# Nanobody substitutions against a bacterial ABM domain-containing protein

Target, a bacterial ABM domain-containing protein: MEHKVFVYVWEFIVKRAKQKDFEKAYGPQGEWVKLFSQGKGYLGTELHQDQVNPRRYITIDYWRSRQDRDTFRSTFAHEFQRLDALCESFTVQEKFLGDFDCFTNRLPSCQ

Starting nanobody, numbered sequentially like the target: QVQLQESGGGLVQPGGSLRLSCAASGRVENIYKMSWFRQAPGKEREFVAVATKLGGLTFYADSVQGRFTVSRDDAKNTVYLQMNSLKPEDTAVYYCAIRQYDPSGVFRQYWGQGTQVTVSA

Predicted complex (target, then binder):
């Protein structure tokens, strides 16, 4: 069975004093996952911490389709903007790395 | 093709006030937030304040809470930072940043060139 899903990737350099707050908000039980889970087609989020620079993180957000992600952002625009703005204080730098088609034989099923 | 122009920086005495402006021009579309950051020599760039489009929400760094006020004039695509009770620790280059959707639905972040604020006796 072919598994093609939509993902997008962000890179963050986190303020040293705010790493705990950042991990809490962006982690698997955090506010972002709680918000995304309300969207149809949300599949999951991974938070990766760089082994060399522990202040550097990557997030990968998985969706069934770009259209599902776009519908979520339209539907939950107010909540998304509030959380995005609140979280800006945790980081020194945020860099959008891109939107991707993810071809895989294994992904978490819808939770 | 979005340009950001900051203005309003300068030299001011401790306890004084300054008002920064940042106007966005060019192909401005759906700006959903406008932010201020600052960077002092030898230090990391740090968040100062942000204003959202939806709901008009504002958030501030702890170090400026109660002294700085961010506001937007959406008709002019302009964000302001009112800085009161300025301290020598506020000396930095202040950068404006915006985030918007481009027509293809991709987030774009644009930065200004910065404006110097110097607080000294």
């Amino acid at each position: 069975m072919e598994h093609k899903v939509f993902v997008y990737v962000w890179e963050f350099i986190v303020k040293r004093a705010k790493q705990k707050d950042f991990e809490k908000a962006y982690g698997p039980q955090g506010e972002w996952v709680k918000l995304f889970s309300q969207g149809k087609g949300y599949l999951g989020t991974e938070l990766h911490q760089d082994q060399v620079n522990p202040r550097r993180y990557i997030t990968i957000d998985y969706w069934r389709s770009r259209q599902d992600r776009d519908t979520f952002r339209s539907t939950f625009a107010h909540e998304f903007q509030r959380l995005d703005a609140l979280c800006e204080s945790f980081t020194v730098q945020e860099k959008f790395l891109g939107d991707f088609d993810c071809f895989t034989n294994r992904l978490p099923s819808c939770q | 093709q979005v340009q950001l122009q900051e203005s309003g920086g300068g030299l001011v005495q401790p306890g004084g006030s300054l008002r920064l402006s940042c106007a966005a021009s060019g192909r401005v579309e759906n700006i959903y937030k406008m932010s201020w950051f600052r960077q002092a020599p030898g230090k990391e760039r740090e968040f100062v304040a942000v204003a959202t489009k939806l709901g008009g929400l504002t958030f501030y760094a702890d170090s400026v809470q109660g002294r700085f006020t961010v506001s937007r004039d959406d008709a002019k695509n302009t964000v302001y930072l009112q800085m009161n009770s300025l301290k020598p620790e506020d000396t930095a280059v202040y950068y404006c940043a915006i985030r918007q959707y481009d027509p293809s639905g991709v987030f774009r972040q644009y930065w200004g060139q910065g404006t110097q604020v110097t607080v000294s006796a």

All structures and binding outcomes here were computed, and none was tested by experiment.

## Round 1: L57S + F107L

In the starting nanobody, the first parent sequence, L57 in CDR2 lay against target R82, and F107 in CDR3 against target W10, R73 and F80. The variant's predicted interaction kept about the parent's strength, and the parent stayed. S57 hydrogen-bonded to R82, while L107 held W10 and F80 but lost R73. Either both changes were tolerated or their effects cancelled.

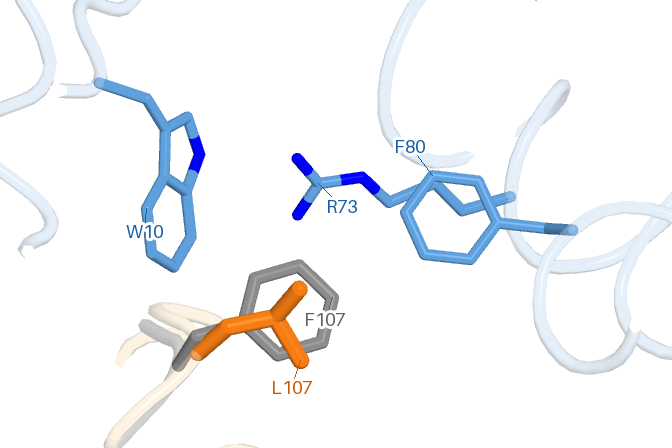
F107L beside target W10, R73 and F80, with the old side chain gray, the new one orange and target residues blue. Here and below, any dashes link polar atoms that lie close in one sampled model; the description keeps to bonds found in a majority of the models.

## Round 2: L57D + D102G

Binder L57 rested on target R82, and D102 in CDR3 had no lasting contact. All told, the variant was predicted to bind more strongly, and it became the parent sequence. D57 formed a salt bridge with R82 and a hydrogen bond to target H78, plausibly because a carboxylate complements arginine better than leucine does. G102 made no steady contact but may have let the loop settle, since the binder's G105 backbone now bonded to target R73.

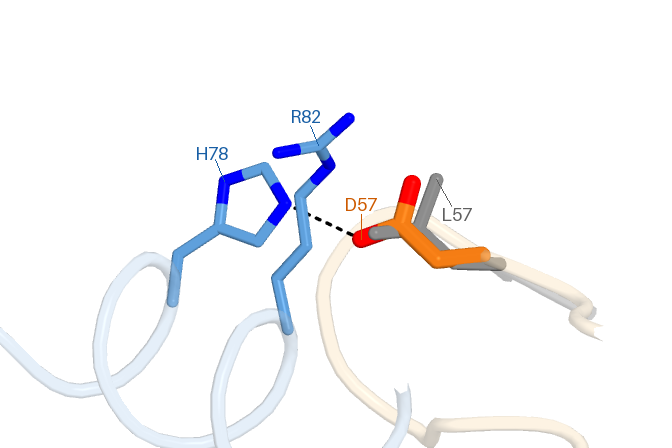
L57D with target H78 and R82.

## Round 3: Y32Q + V50R

Binder Y32 in CDR1 touched target Q81 and hydrogen-bonded to D84, while V50 in CDR2 covered target A85. The variant was flagged as probably far looser than the parent sequence and dropped. It could not be placed reliably on the target. A long, charged arginine may not fit where valine met a small alanine, though Y32Q could also have contributed.

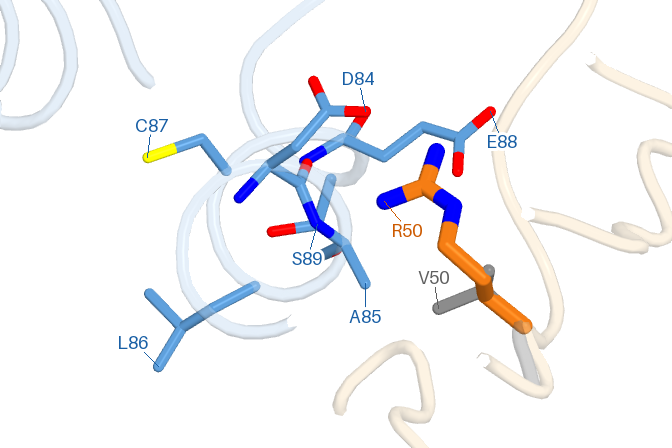
V50R laid onto the earlier design's pose, near target D84, A85, L86, C87, E88 and S89.

## Round 4: K53V + S104G + V106S

Binder K53 in CDR2 grazed target Q81. In CDR3, the S104 backbone bonded to target R66 and V106 touched target F96. The mutant looked like an improvement in the prediction and became the parent sequence. V53 had no steady contact, while G104 and S106 kept their predecessors' partners. Target Q81 gained a hydrogen bond from binder Y101 and lost one from the L54 backbone. These small shifts did not explain the gain.

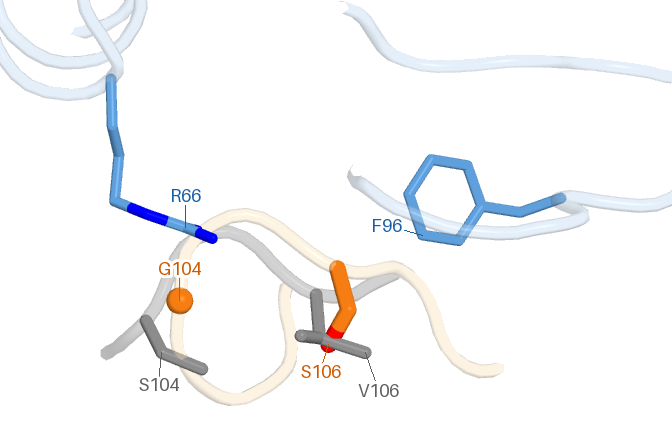
S104G + V106S with target R66 and F96.

## Round 5: K33N + F59Y + Y101W

Binder K33 in CDR1 formed salt bridges with target D84 and E88, F59 in CDR2 covered R82, A85 and L86, and Y101 bonded to Q81. As far as predicted binding went, the combination was highly detrimental and was discarded. N33 only hydrogen-bonded to D84, Y59 added a hydrogen bond to R82, and W101 lay against target R73 and F80. Losing lysine's charge between the acids was the likeliest cost, even though binder R99 now reached E88.

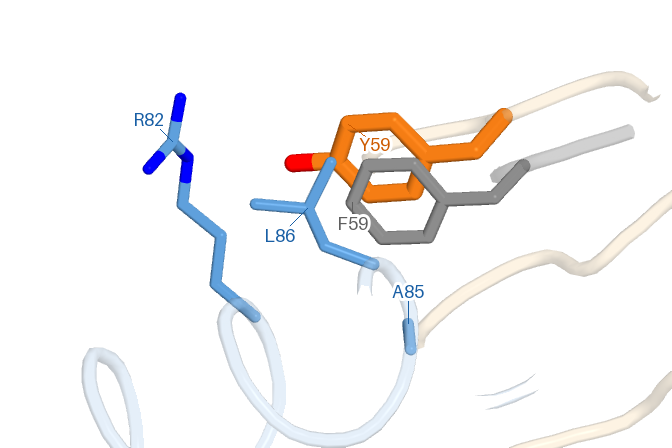
F59Y with target R82, A85 and L86.

## Round 6: K33N + R99L

Binder K33 paired with target D84 and E88, while R99 in CDR3 paired with D84 and E94 and leaned on W10. The variant was predicted to bind far worse, so the parent sequence stood. No dependable bound arrangement emerged. Removing both positive charges probably left the target's acidic cluster without the partners it needed on burial.

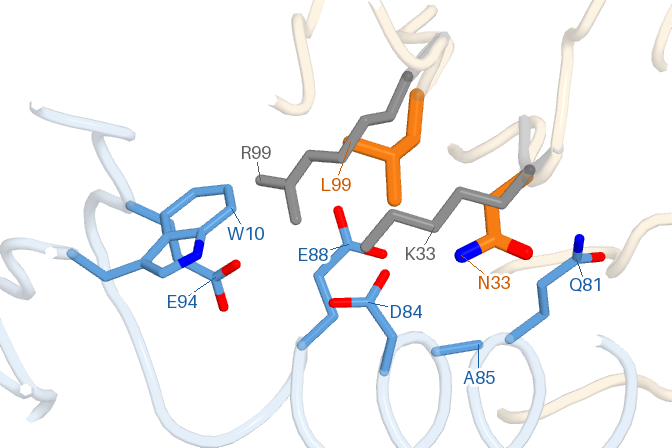
R99L + K33N laid onto the earlier design's pose, near target W10, Q81, D84, A85, E88 and E94.

## Round 7: D57S + G102D + F107P

Binder D57 engaged target H78 and R82, G102 had no stable partner, and F107 touched target W10, R73, F80 and F96. The modelled interaction roughly matched that of the parent sequence, which was retained. S57 kept only a hydrogen bond to R82, D102 found no partner, and P107 held W10 and F96. Because round 2's substitutions were both gone without a net cost, proline may have compensated.

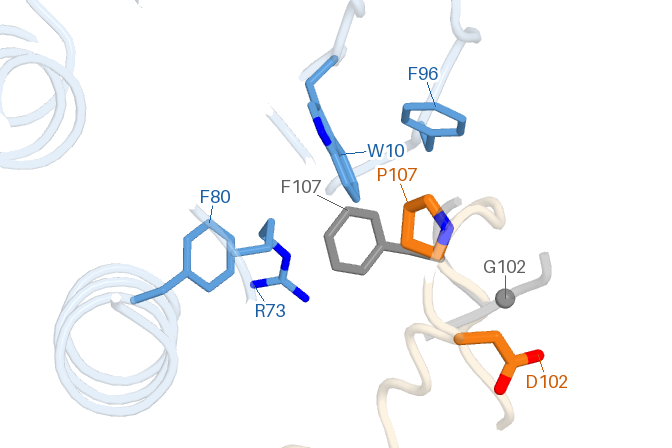
F107P + G102D with target W10, R73, F80 and F96.

## Round 8: Y32S + G55H

Binder Y32 contacted target Q81 and D84, and G55 in CDR2 just brushed target H78. All told, the variant was expected to bind more weakly and was set aside. S32 kept Q81 but lost D84, while H55 met H78 and hydrogen-bonded to it. Serine may have filled too little space, or the loop may have needed glycine's backbone freedom at 55.

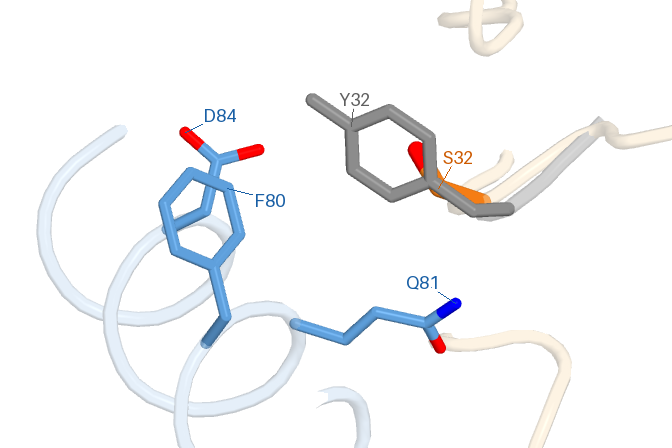
Y32S with target F80, Q81 and D84.

## Round 9: D57E + R99S

Binder D57 bonded to target H78 and R82, and R99 engaged target W10, D84 and E94. This pair was flagged as probably looser than the parent sequence and was not kept. E57 reproduced the aspartate's contacts, whereas S99 made no steady ones. That pointed to the short, neutral serine, which could neither reach W10 nor balance the acids.

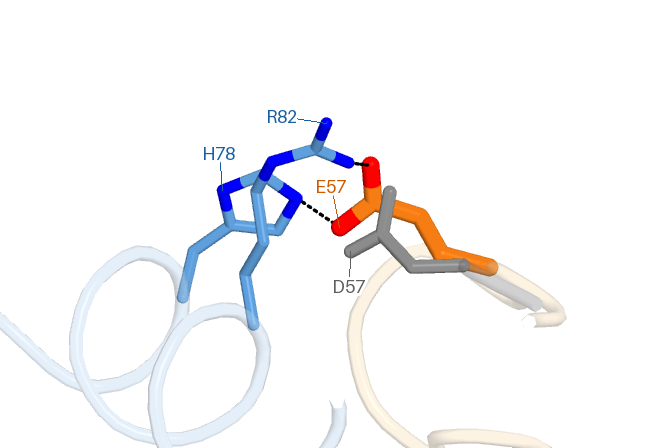
D57E with target H78 and R82.

## Round 10: F59S + F107K

Binder F59 covered target R82, A85 and L86, and F107 sat among target W10, R73, F80 and F96. In the prediction, the mutant looked like a large step backward, and the parent sequence remained. Its position on the target was too uncertain to assign contacts. Serine presumably uncovered a nonpolar patch, while lysine brought charge beside aromatic rings and R73; either could have been responsible.

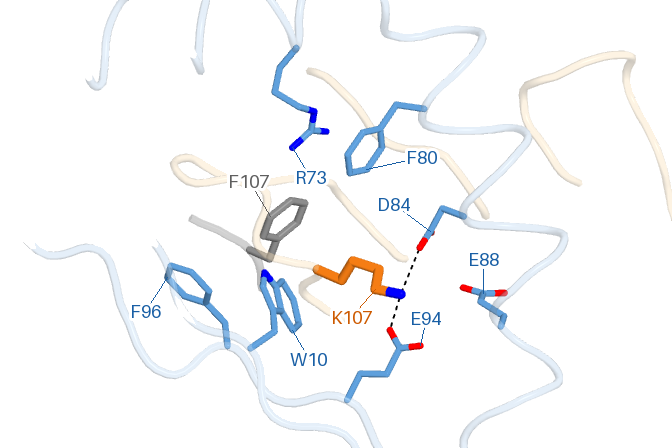
F107K near target W10, R73, F80, D84, E88, E94 and F96.

## Round 11: R99K + Y101F

Binder R99 touched target W10 and paired with D84 and E94, while Y101 hydrogen-bonded to target Q81. For predicted binding, the pair was detrimental and was dropped. K99 kept all of arginine's partners, but F101, lacking a hydroxyl, only skimmed Q81. The lost bond may have mattered, or lysine may have served the acids less well than arginine's broad guanidinium group.

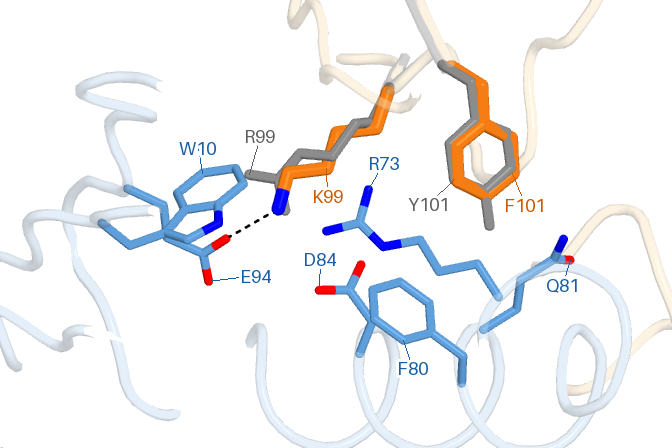
R99K + Y101F with target W10, R73, F80, Q81, D84 and E94.

## Round 12: Y32S + K33I + L54Y

Binder Y32 met target Q81 and D84, K33 paired with D84 and E88, and L54 in CDR2 lay against A77, H78 and Q81. The variant probably bound far worse, according to the model, and was discarded. S32 touched only Q81, I33 only target A85, and Y54 kept H78 and bonded to Q81 through its backbone. Binder R99 shifted toward E88 and left target W10. As in round 5, it seemed unable to cover for the missing lysine.

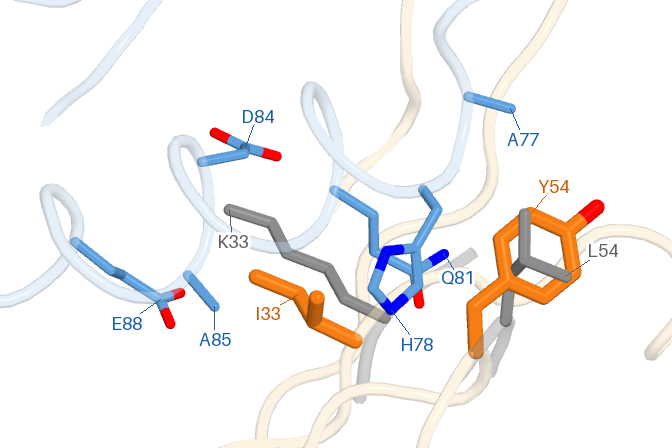
K33I + L54Y with target A77, H78, Q81, D84, A85 and E88.

## Round 13: Y32T + F107P

Binder Y32 touched target Q81 and bonded to D84, and F107 contacted target W10, R73, F80 and F96. The computed interaction gained strength, and the variant became the parent sequence. T32 kept only Q81, so the tyrosine's hydrogen bond was dispensable here. P107 retained W10 and F96, while binder T52 and the L54 backbone engaged Q81 in place of Y101. Proline may have stiffened CDR3 helpfully, consistent with round 7, but neither substitution was tested alone.

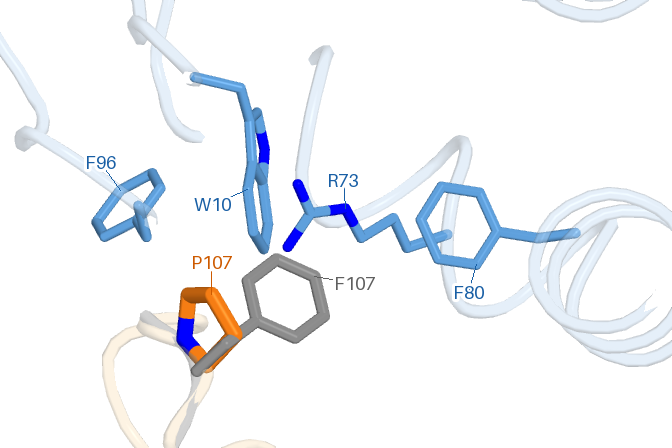
F107P with target W10, R73, F80 and F96.

## Round 14: G55A + D57S

Binder G55 lay at the edge of target H78, while D57 hydrogen-bonded to H78 and rested against R82. All told, the variant was predicted to bind more weakly and was not kept. A55 touched H78, but S57 lost that residue and hardly reached R82. The missing carboxylate could explain this, although serine had been tolerated in rounds 1 and 7. As in round 8, replacing the glycine was also suspect.

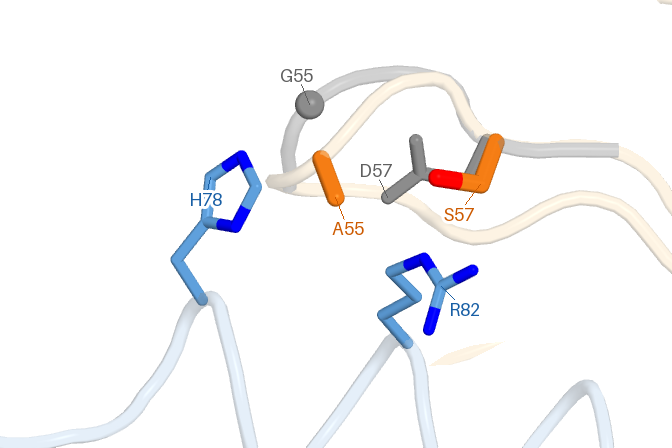
D57S + G55A with target H78 and R82.

## Round 15: F59L + R99K + Y101M

Binder F59 covered target R82, A85 and L86, R99 engaged W10, D84 and E94, and Y101 now lay against F80. The variant was flagged as probably much looser, leaving the parent sequence in place. L59 lost R82, K99 kept its salt bridges but lost W10, and M101 moved to target R73. Preserving charge and hydrophobicity was apparently not enough without the flat groups that had covered these surfaces.

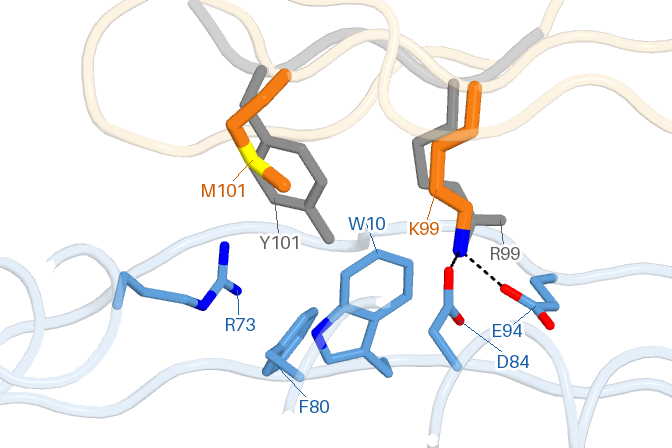
R99K + Y101M with target W10, R73, F80, D84 and E94.

## Round 16: S35Y + R99K + G104R

Binder S35 in CDR1 hydrogen-bonded to target E88, R99 engaged W10, D84 and E94, and the G104 backbone bonded to R66. The mutant looked like a major step backward in the prediction and was dropped. Y35 pressed against E88 without the hydrogen bond, K99 kept only D84, and R104 touched target D70 instead of R66. The larger side chains may have crowded the interface, and the binder's G105 also lost its bond to target R73.

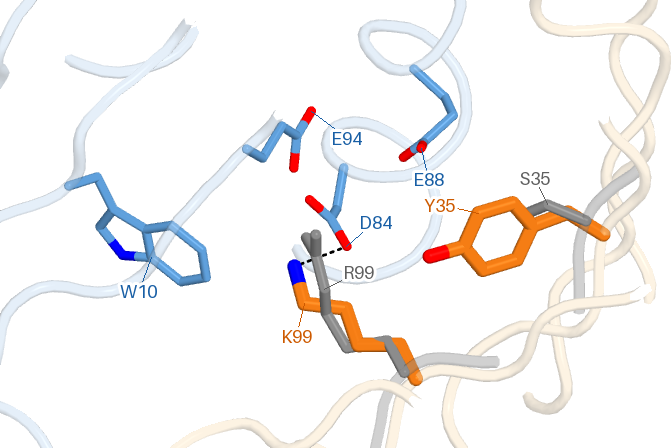
R99K + S35Y with target W10, D84, E88 and E94.

## Final design and what the target favors

The best design came from round 13 and carried Y32T + K53V + L57D + D102G + S104G + V106S + F107P. Its interface was modelled with confidence, and it was predicted to bind far better than the start.

Final sequence: QVQLQESGGGLVQPGGSLRLSCAASGRVENITKMSWFRQAPGKEREFVAVATVLGGDTFYADSVQGRFTVSRDDAKNTVYLQMNSLKPEDTAVYYCAIRQYGPGGSPRQYWGQGTQVTVSA

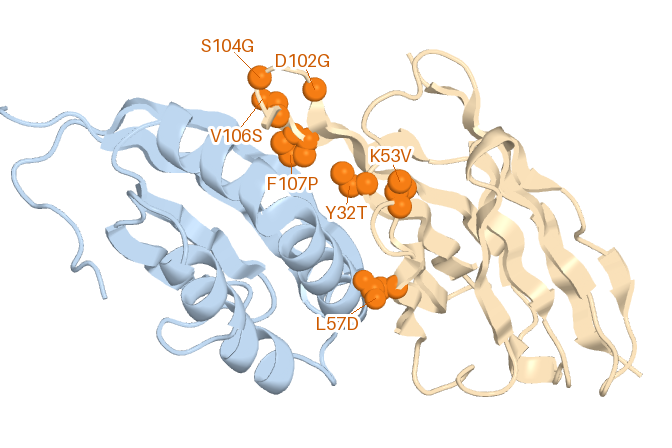
The final complex, with the target pale blue, the binder pale orange and side chains that differ from the start as orange spheres.

Substitutions always came in groups, so preferences at single positions remained inferences. Above all, the predictions favored positive charge facing target D84, E88 and E94, supplied by binder K33 and R99, with a small S35 bonding to E88. Every variant replacing K33 or R99 fared worse, even with lysine at 99.

Along the target's helical surface, they favored binder V50 and an aromatic F59 over A85 and L86, L54 against A77 and H78, and Y101 near F80 and Q81. An acidic residue at 57 suited H78 and R82, and threonine sufficed at 32. Proline at 107 served against target W10 and F96, with the backbones of binder G104 and G105 bonding to R66 and R73. The unchanged framework added contacts from F37 and F47 to target E88, and peripheral salt bridges from E44, E46 and D62 to target R55, K15 and K18.

The predictions argued against neutralizing binder positions 33 or 99, adding bulk at 35, 50 or 55, shrinking F59, and putting a positive charge at 104 or 107.